# Shaping a minibinder against a DUF1499 protein

The target is a bacterial DUF1499 domain-containing protein.

Target sequence: MGFCPSSPNCISSEDHDGSHKIAPFQLVKPADEVWRVTRELVSKLPRTRIVTETTDYLHAECRSFLFGFVDDLELQLRPADGVIAIRSAARLGYSDFGVNRRRVESLRADLISRGMVR

Starting minibinder: QILELVREFLRLFRLAERIISPESPDYRAAREQARDYMRRAPDIVREFREAAREAGEEAREDFRFGIRMLEEYYRLVAEKERRLRAQ

Predicted complex (target, then binder):
Amino acid sequence: MGFCPSSPNCISSEDHDGSHKIAPFQLVKPADEVWRVTRELVSKLPRTRIVTETTDYLHAECRSFLFGFVDDLELQLRPADGVIAIRSAARLGYSDFGVNRRRVESLRADLISRGMVR
Amino acid sequence: QILELVREFLRLFRLAERIISPESPDYRAAREQARDYMRRAPDIVREFREAAREAGEEAREDFRFGIRMLEEYYRLVAEKERRLRAQ
């Protein structure tokens, strides 16, 4: 996963800039189990299609209902660090008004409720 | 209709992005585009608010997002127009 561009419509767990920072998913179960559940939850996000998937990387496209805007959600399993690293970004526009952060935090909350991450 | 409203929103979105881009080289066209945006965006905000009142959840979320975007770009475009006018 790459760093965020300068625009405020991107968040990343691996970025240096505080305005782009978000916490990674911190695993509390074996990495492969958390990864499988995470993939399943991403596939159930509204208007979301997984376009690339490997054993440790996932890229999904999330589309708006009316406008055809696309956000990219990227997840990278990092078992050595006990985390899933995250990037979520709009392709177009200046600001996303927190949409990408809210999507990631909603996914985190679901994973927490299932006992997968902390 | 909703389709026409969405088309006009997207036109204004693309227009605003061109206006605030550092790669906007033509001062006369940029100023005229900024005035067009500033004239038209408030109308679309009002229409989005009206449409959102009766919309389903997904469409309402998009209308609210569009309003926020149009209003944020209004501030940026107005700032750019003022600078272009002073030249």

All structures and outcomes here are computed, and none has been confirmed by experiment.

## Step 1: Met69→Leu/Leu76→Val

On the binder's third helix, Met69 packs against target Phe69 and Phe97, and Leu76 against target Tyr94. Basically, the pair pushes predicted binding nowhere, so the starting sequence remains the working design. Leu69 keeps only Phe97, and Val76 has no steady contact, suggesting that the lost packing is dispensable here.

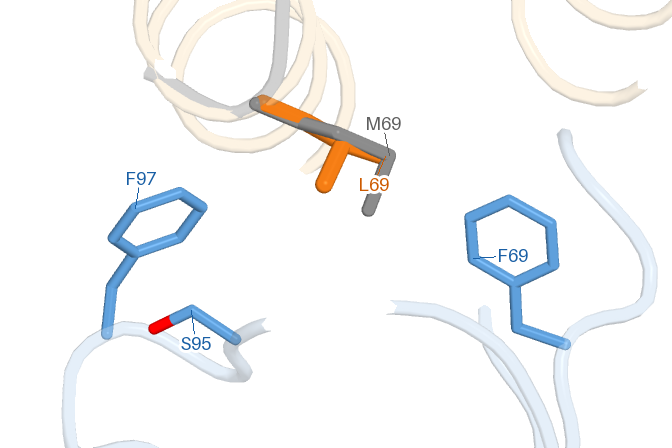
Met69→Leu near target Phe69, Ser95 and Phe97, with the old side chain gray, the new one orange and target residues blue. In every panel, a dashed line is a polar contact in that particular model; the text counts only contacts that most of the models share.

## Step 2: Phe13→Trp/Glu58→Phe

Binder Phe13, on the first helix, touches target Phe69, Leu92 and Gly93. Glu58, on the third, forms a salt bridge with target Arg47 and touches target Phe65. Should both substitutions be made, modelled recognition will deteriorate, so neither is kept. Trp13 retains the old contacts, but Phe58 cannot pair with the arginine, and binder Phe65 and Arg68 slip off target Phe97. Either substitution could be responsible.

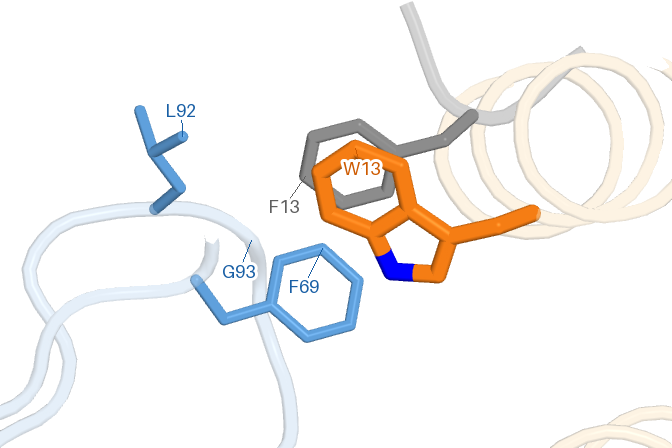
Phe13→Trp beside target Phe69, Leu92 and Gly93.

## Step 3: Phe9→Leu/Glu17→Val

On the first helix, binder Phe9 rests on target Phe67 and Phe69, while Glu17 hydrogen-bonds to the backbone of target Gly93. This pair is predicted to strongly disfavor complex formation and is dropped. The binder has no reliable placement, so contacts cannot explain the result.

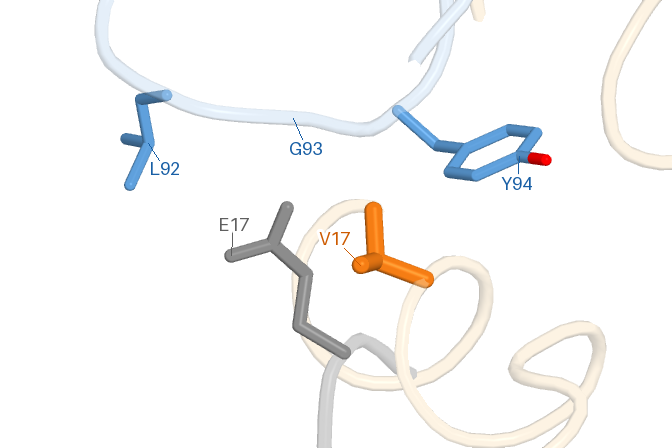
Glu17→Val with target Leu92, Gly93 and Tyr94.

## Step 4: Glu58→Tyr

This substitution alone replaces the binder glutamate that pairs with target Arg47 and touches target Phe65. Basically, it pushes predicted binding downward and is set aside. Tyr58 still meets target Phe65, but the salt bridge disappears, as does binder Phe65's contact with target Asp96. A neutral ring apparently cannot replace the negative charge.

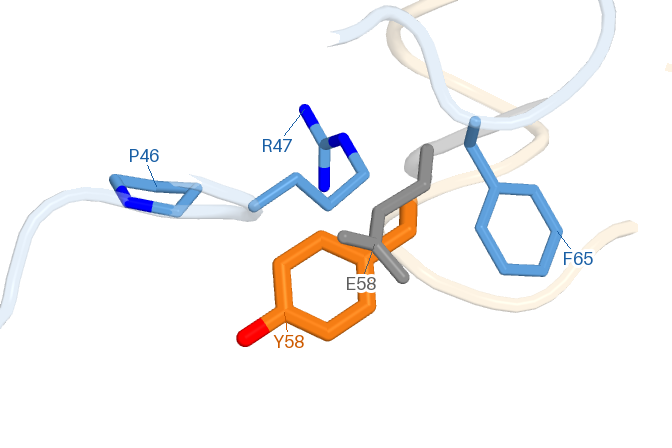
Glu58→Tyr near target Pro46, Arg47 and Phe65.

## Step 5: Phe13→Ala/Ala59→Val

Binder Phe13 covers target Phe69, Leu92 and Gly93, and Ala59, on the third helix, touches target Phe65. With both substitutions, recognition is expected to deteriorate, and the working design stands. Val59 additionally reaches target Leu66, but Ala13 loses steady contact and binder Tyr73 stops packing on target Tyr94. Removing the ring may cost more than valine adds.

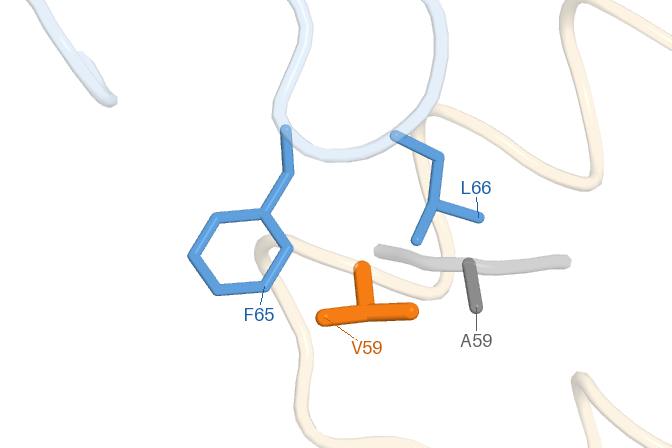
Ala59→Val beside target Phe65 and Leu66.

## Step 6: Glu17→Asn/Arg68→Leu

Binder Glu17 bonds to the target's Gly93 backbone. Arg68, on the third helix, lies against target Phe97 and close to target Arg102. The pair likely favors complex formation in the prediction, and both enter the working design. Asn17 only grazes target Gly93 and Tyr94, while Leu68 keeps the Phe97 contact. Relief of repulsion between the arginines is plausible, though neither substitution is tested alone.

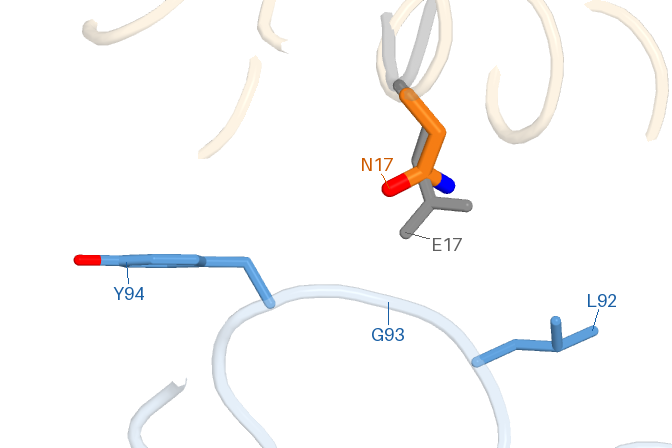
Glu17→Asn near target Leu92, Gly93 and Tyr94.

## Step 7: Leu76→Met

Binder Leu76 packs against target Tyr94. Basically, methionine pushes predicted binding upward, and it is carried forward. Its partner is unchanged, so the longer, flexible side chain may simply fit the ring better. Since valine was tolerated in step 1, this looks like an optional contact that can still be improved.

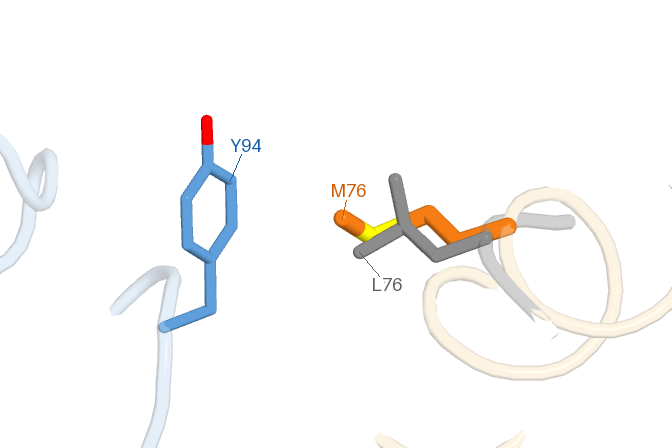
Leu76→Met against target Tyr94.

## Step 8: Glu58→Gln/Leu68→Ile

Binder Glu58 pairs with target Arg47, and Leu68 rests on target Phe97. Should both be replaced this way, modelled recognition will deteriorate sharply, so both stay as they are. Gln58 offers Arg47 only a neutral hydrogen bond, and Ile68 loses steady contact. Binder Tyr73 also releases target Tyr94, which binder Asn17 and Ile20 now engage. These new contacts seem not to offset the losses.

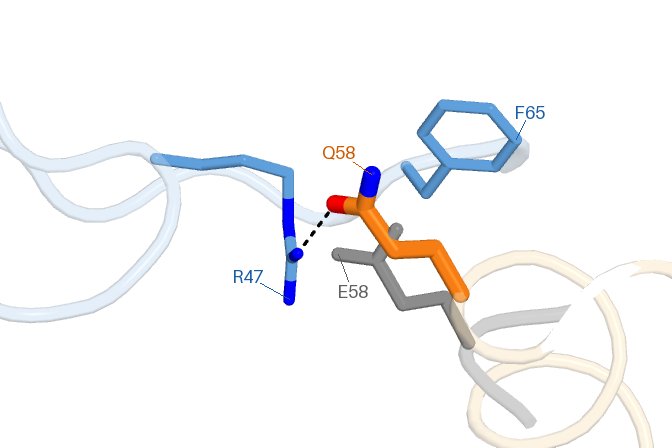
Glu58→Gln with target Arg47 and Phe65.

## Step 9: Asp62→Asn/Phe65→Ile

On the third helix, binder Asp62 hydrogen-bonds to the backbone of target Phe65 and Leu66 and touches target Phe67. Binder Phe65 packs among target Phe69, Asp96, Phe97 and Val99. The pair is predicted to strongly disfavor complex formation and is discarded. Asn62 preserves the contacts, whereas Ile65 merely brushes target Phe97, Val99 and Arg102. The missing ring is the visible suspect, but the lost charge may matter too.

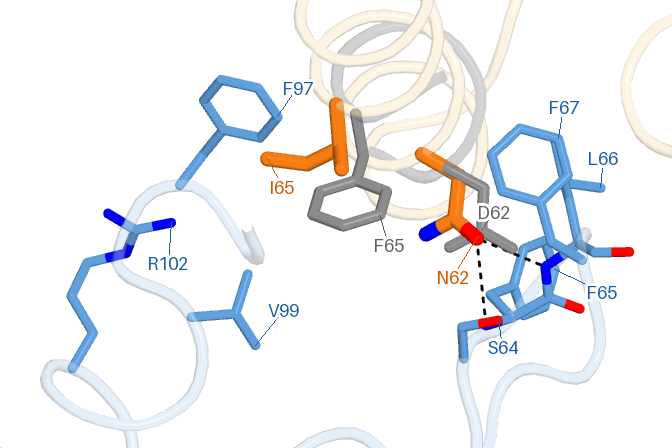
Asp62→Asn/Phe65→Ile among target Ser64, Phe65, Leu66, Phe67, Phe97, Val99 and Arg102.

## Step 10: Phe65→Leu/Tyr73→Trp

Binder Phe65 bridges target Phe69, Asp96, Phe97 and Val99. Further along that helix, Tyr73 touches target Tyr94 and hydrogen-bonds to its backbone. Basically, the pair pushes computed binding downward and is not adopted. Leu65 holds only Val99, and Trp73 has no steady partner. Leucine probably spans too little surface, and tryptophan lacks tyrosine's hydroxyl.

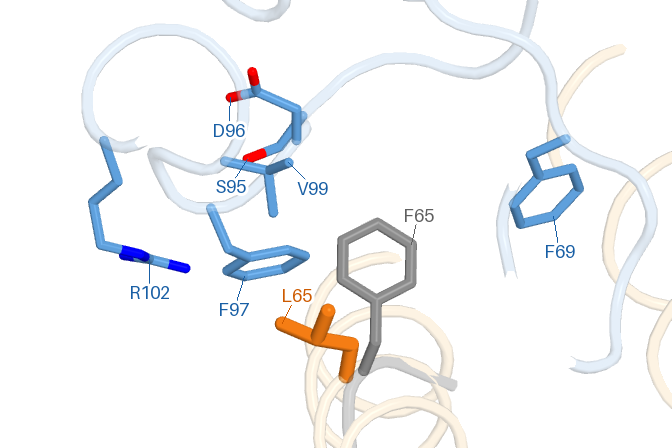
Phe65→Leu near target Phe69, Ser95, Asp96, Phe97, Val99 and Arg102.

## Step 11: Ser21→Phe/Glu72→Gln

Binder Ser21 sits in a loop without steady target contact, and Glu72, on the third helix, touches target Phe97. Should both substitutions be made, predicted recognition will improve, so they join the working design. Phe21 now packs on target Tyr94, and Gln72 keeps Phe97, although binder Ala59 loses a contact with target Leu66. The added ring, the removal of charge beside Phe97, or both may help.

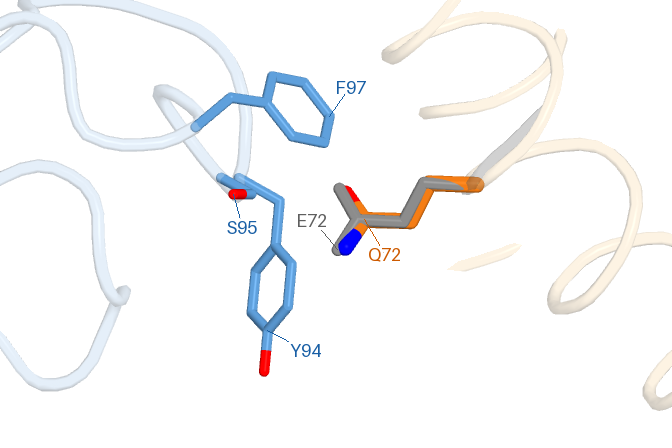
Glu72→Gln beside target Tyr94, Ser95 and Phe97.

## Step 12: Asp62→Asn/Leu68→Phe

Binder Asp62 grips the backbone of target Phe65 and Leu66, and Leu68 touches target Phe97. The pair is expected to strongly disfavor complex formation and is left out. No trustworthy arrangement emerges to explain why. Asn62 also appeared in step 9, which casts suspicion on it without isolating its effect.

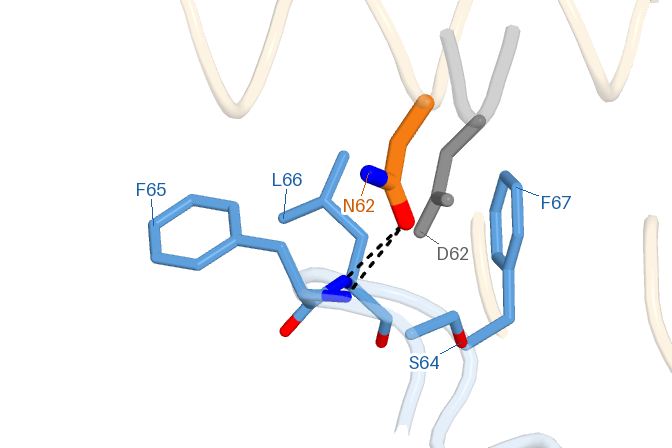
Asp62→Asn with target Ser64, Phe65, Leu66 and Phe67.

## Step 13: Phe21→Tyr/Glu58→Leu

Binder Phe21 lies against target Tyr94, while Glu58 meets target Arg47 and Phe65. Basically, this pair pushes predicted binding steeply downward, and the working design is unchanged. Tyr21 hardly reaches Tyr94, and Leu58 keeps target Phe65 without the salt bridge. This fits the inference that position 58 needs its charge, though the loop substitution may contribute.

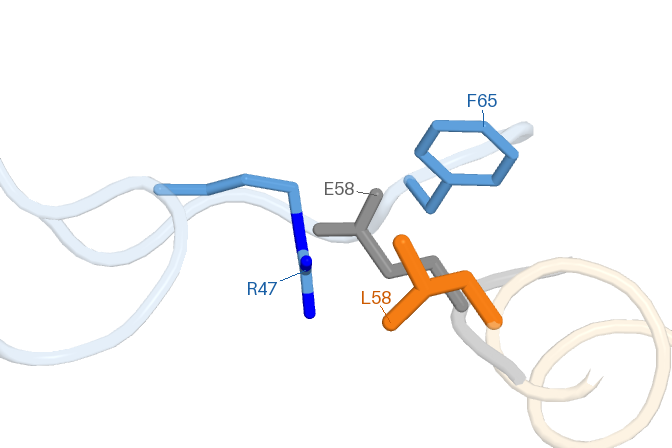
Glu58→Leu near target Arg47 and Phe65.

## Step 14: Phe9→Trp/Tyr73→Arg

Binder Phe9 contacts target Phe67 and Phe69, and Tyr73 bonds to the target's Tyr94 backbone. With both substitutions, modelled recognition deteriorates greatly, so neither is retained. Trp9 keeps its partners, but Arg73 only skims Tyr94. Binder Phe13 loses target Leu92 and Gly93, and binder Phe65 trades target Val99 for Phe67. The bulkier ring or the missing hydrogen bond may shift the fit.

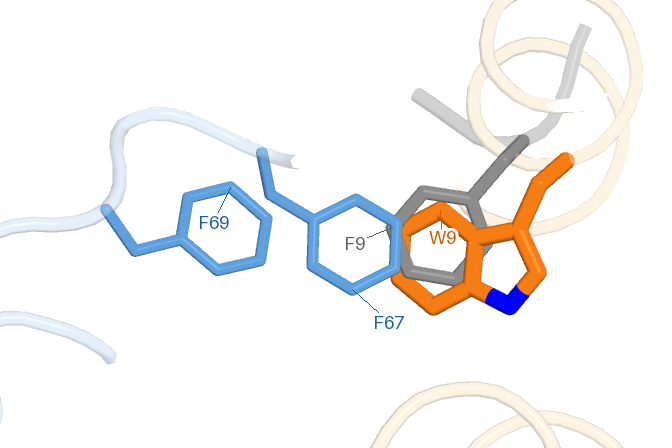
Phe9→Trp against target Phe67 and Phe69.

## Step 15: Tyr73→Leu

Here only binder Tyr73, hydrogen-bonded to the target's Tyr94 backbone, is replaced. Leucine is predicted to strongly disfavor complex formation, so tyrosine stays. Leu73 makes no steady contact. As with tryptophan and arginine, the bond vanishes, suggesting that this site needs a hydroxyl held at tyrosine's reach.

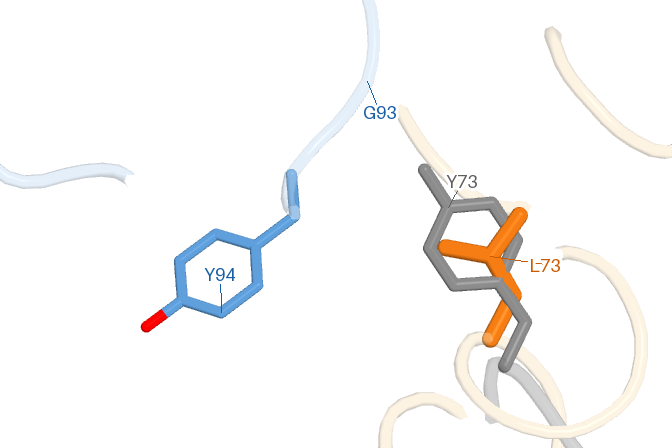
Tyr73→Leu near target Gly93 and Tyr94.

## Step 16: Leu10→Ile/Phe48→Leu

Binder Leu10, on the first helix, touches target Phe69, and Phe48, on the second, touches target Phe67. Basically, the pair pushes computed binding downward and is not kept. Ile10 switches to target Phe67, which Leu48 scarcely reaches. Binder Asp62 gains a bond to that residue's backbone, apparently too little to make up for looser packing.

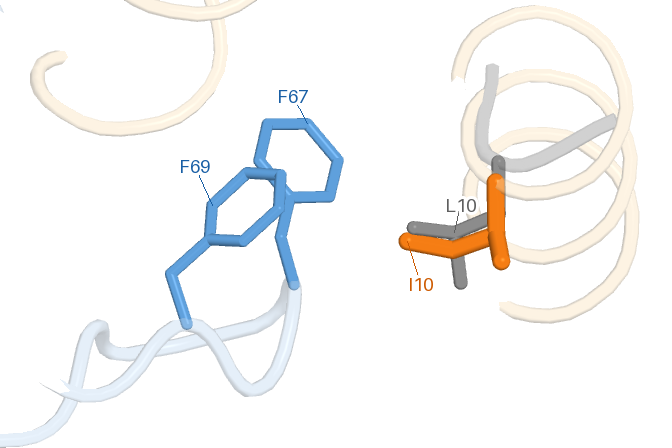
Leu10→Ile beside target Phe67 and Phe69.

## What this target wants

The best design, from step 11, carries Glu17→Asn/Ser21→Phe/Arg68→Leu/Glu72→Gln/Leu76→Met. Its interface is confidently modelled, and its predicted binding is far better than the start's.

Final minibinder: QILELVREFLRLFRLANRIIFPESPDYRAAREQARDYMRRAPDIVREFREAAREAGEEAREDFRFGILMLEQYYRMVAEKERRLRAQ

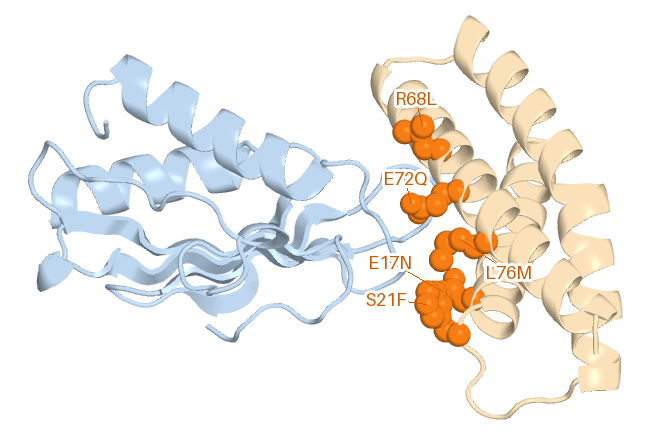
The final complex, with the target pale blue, the binder pale orange and side chains that differ from the start as orange spheres.

The predictions favor hydrophobic cover for the target's aromatic loops. Binder Val6, Phe9, Leu10, Phe13, Phe48, Ala59 and Phe63 surround the target stretch from Phe65 to Phe69. Binder Phe65 bridges target Phe69 and Phe97, while uncharged Leu68, Met69 and Gln72 also line Phe97. Binder Phe21 and Met76 pack on target Tyr94.

They also favor precise polar partners on the binder: an acid at 58 for target Arg47, tyrosine at 73 for the target's Tyr94 backbone, and probably aspartate at 62 for the backbone of target Phe65 and Leu66.

The clearest things to avoid are neutralizing binder Glu58 and replacing Tyr73. On the less direct evidence of paired substitutions, the predictions also discourage shrinking the binder's interface phenylalanines, neutralizing Asp62 and placing positive charge near target Arg102.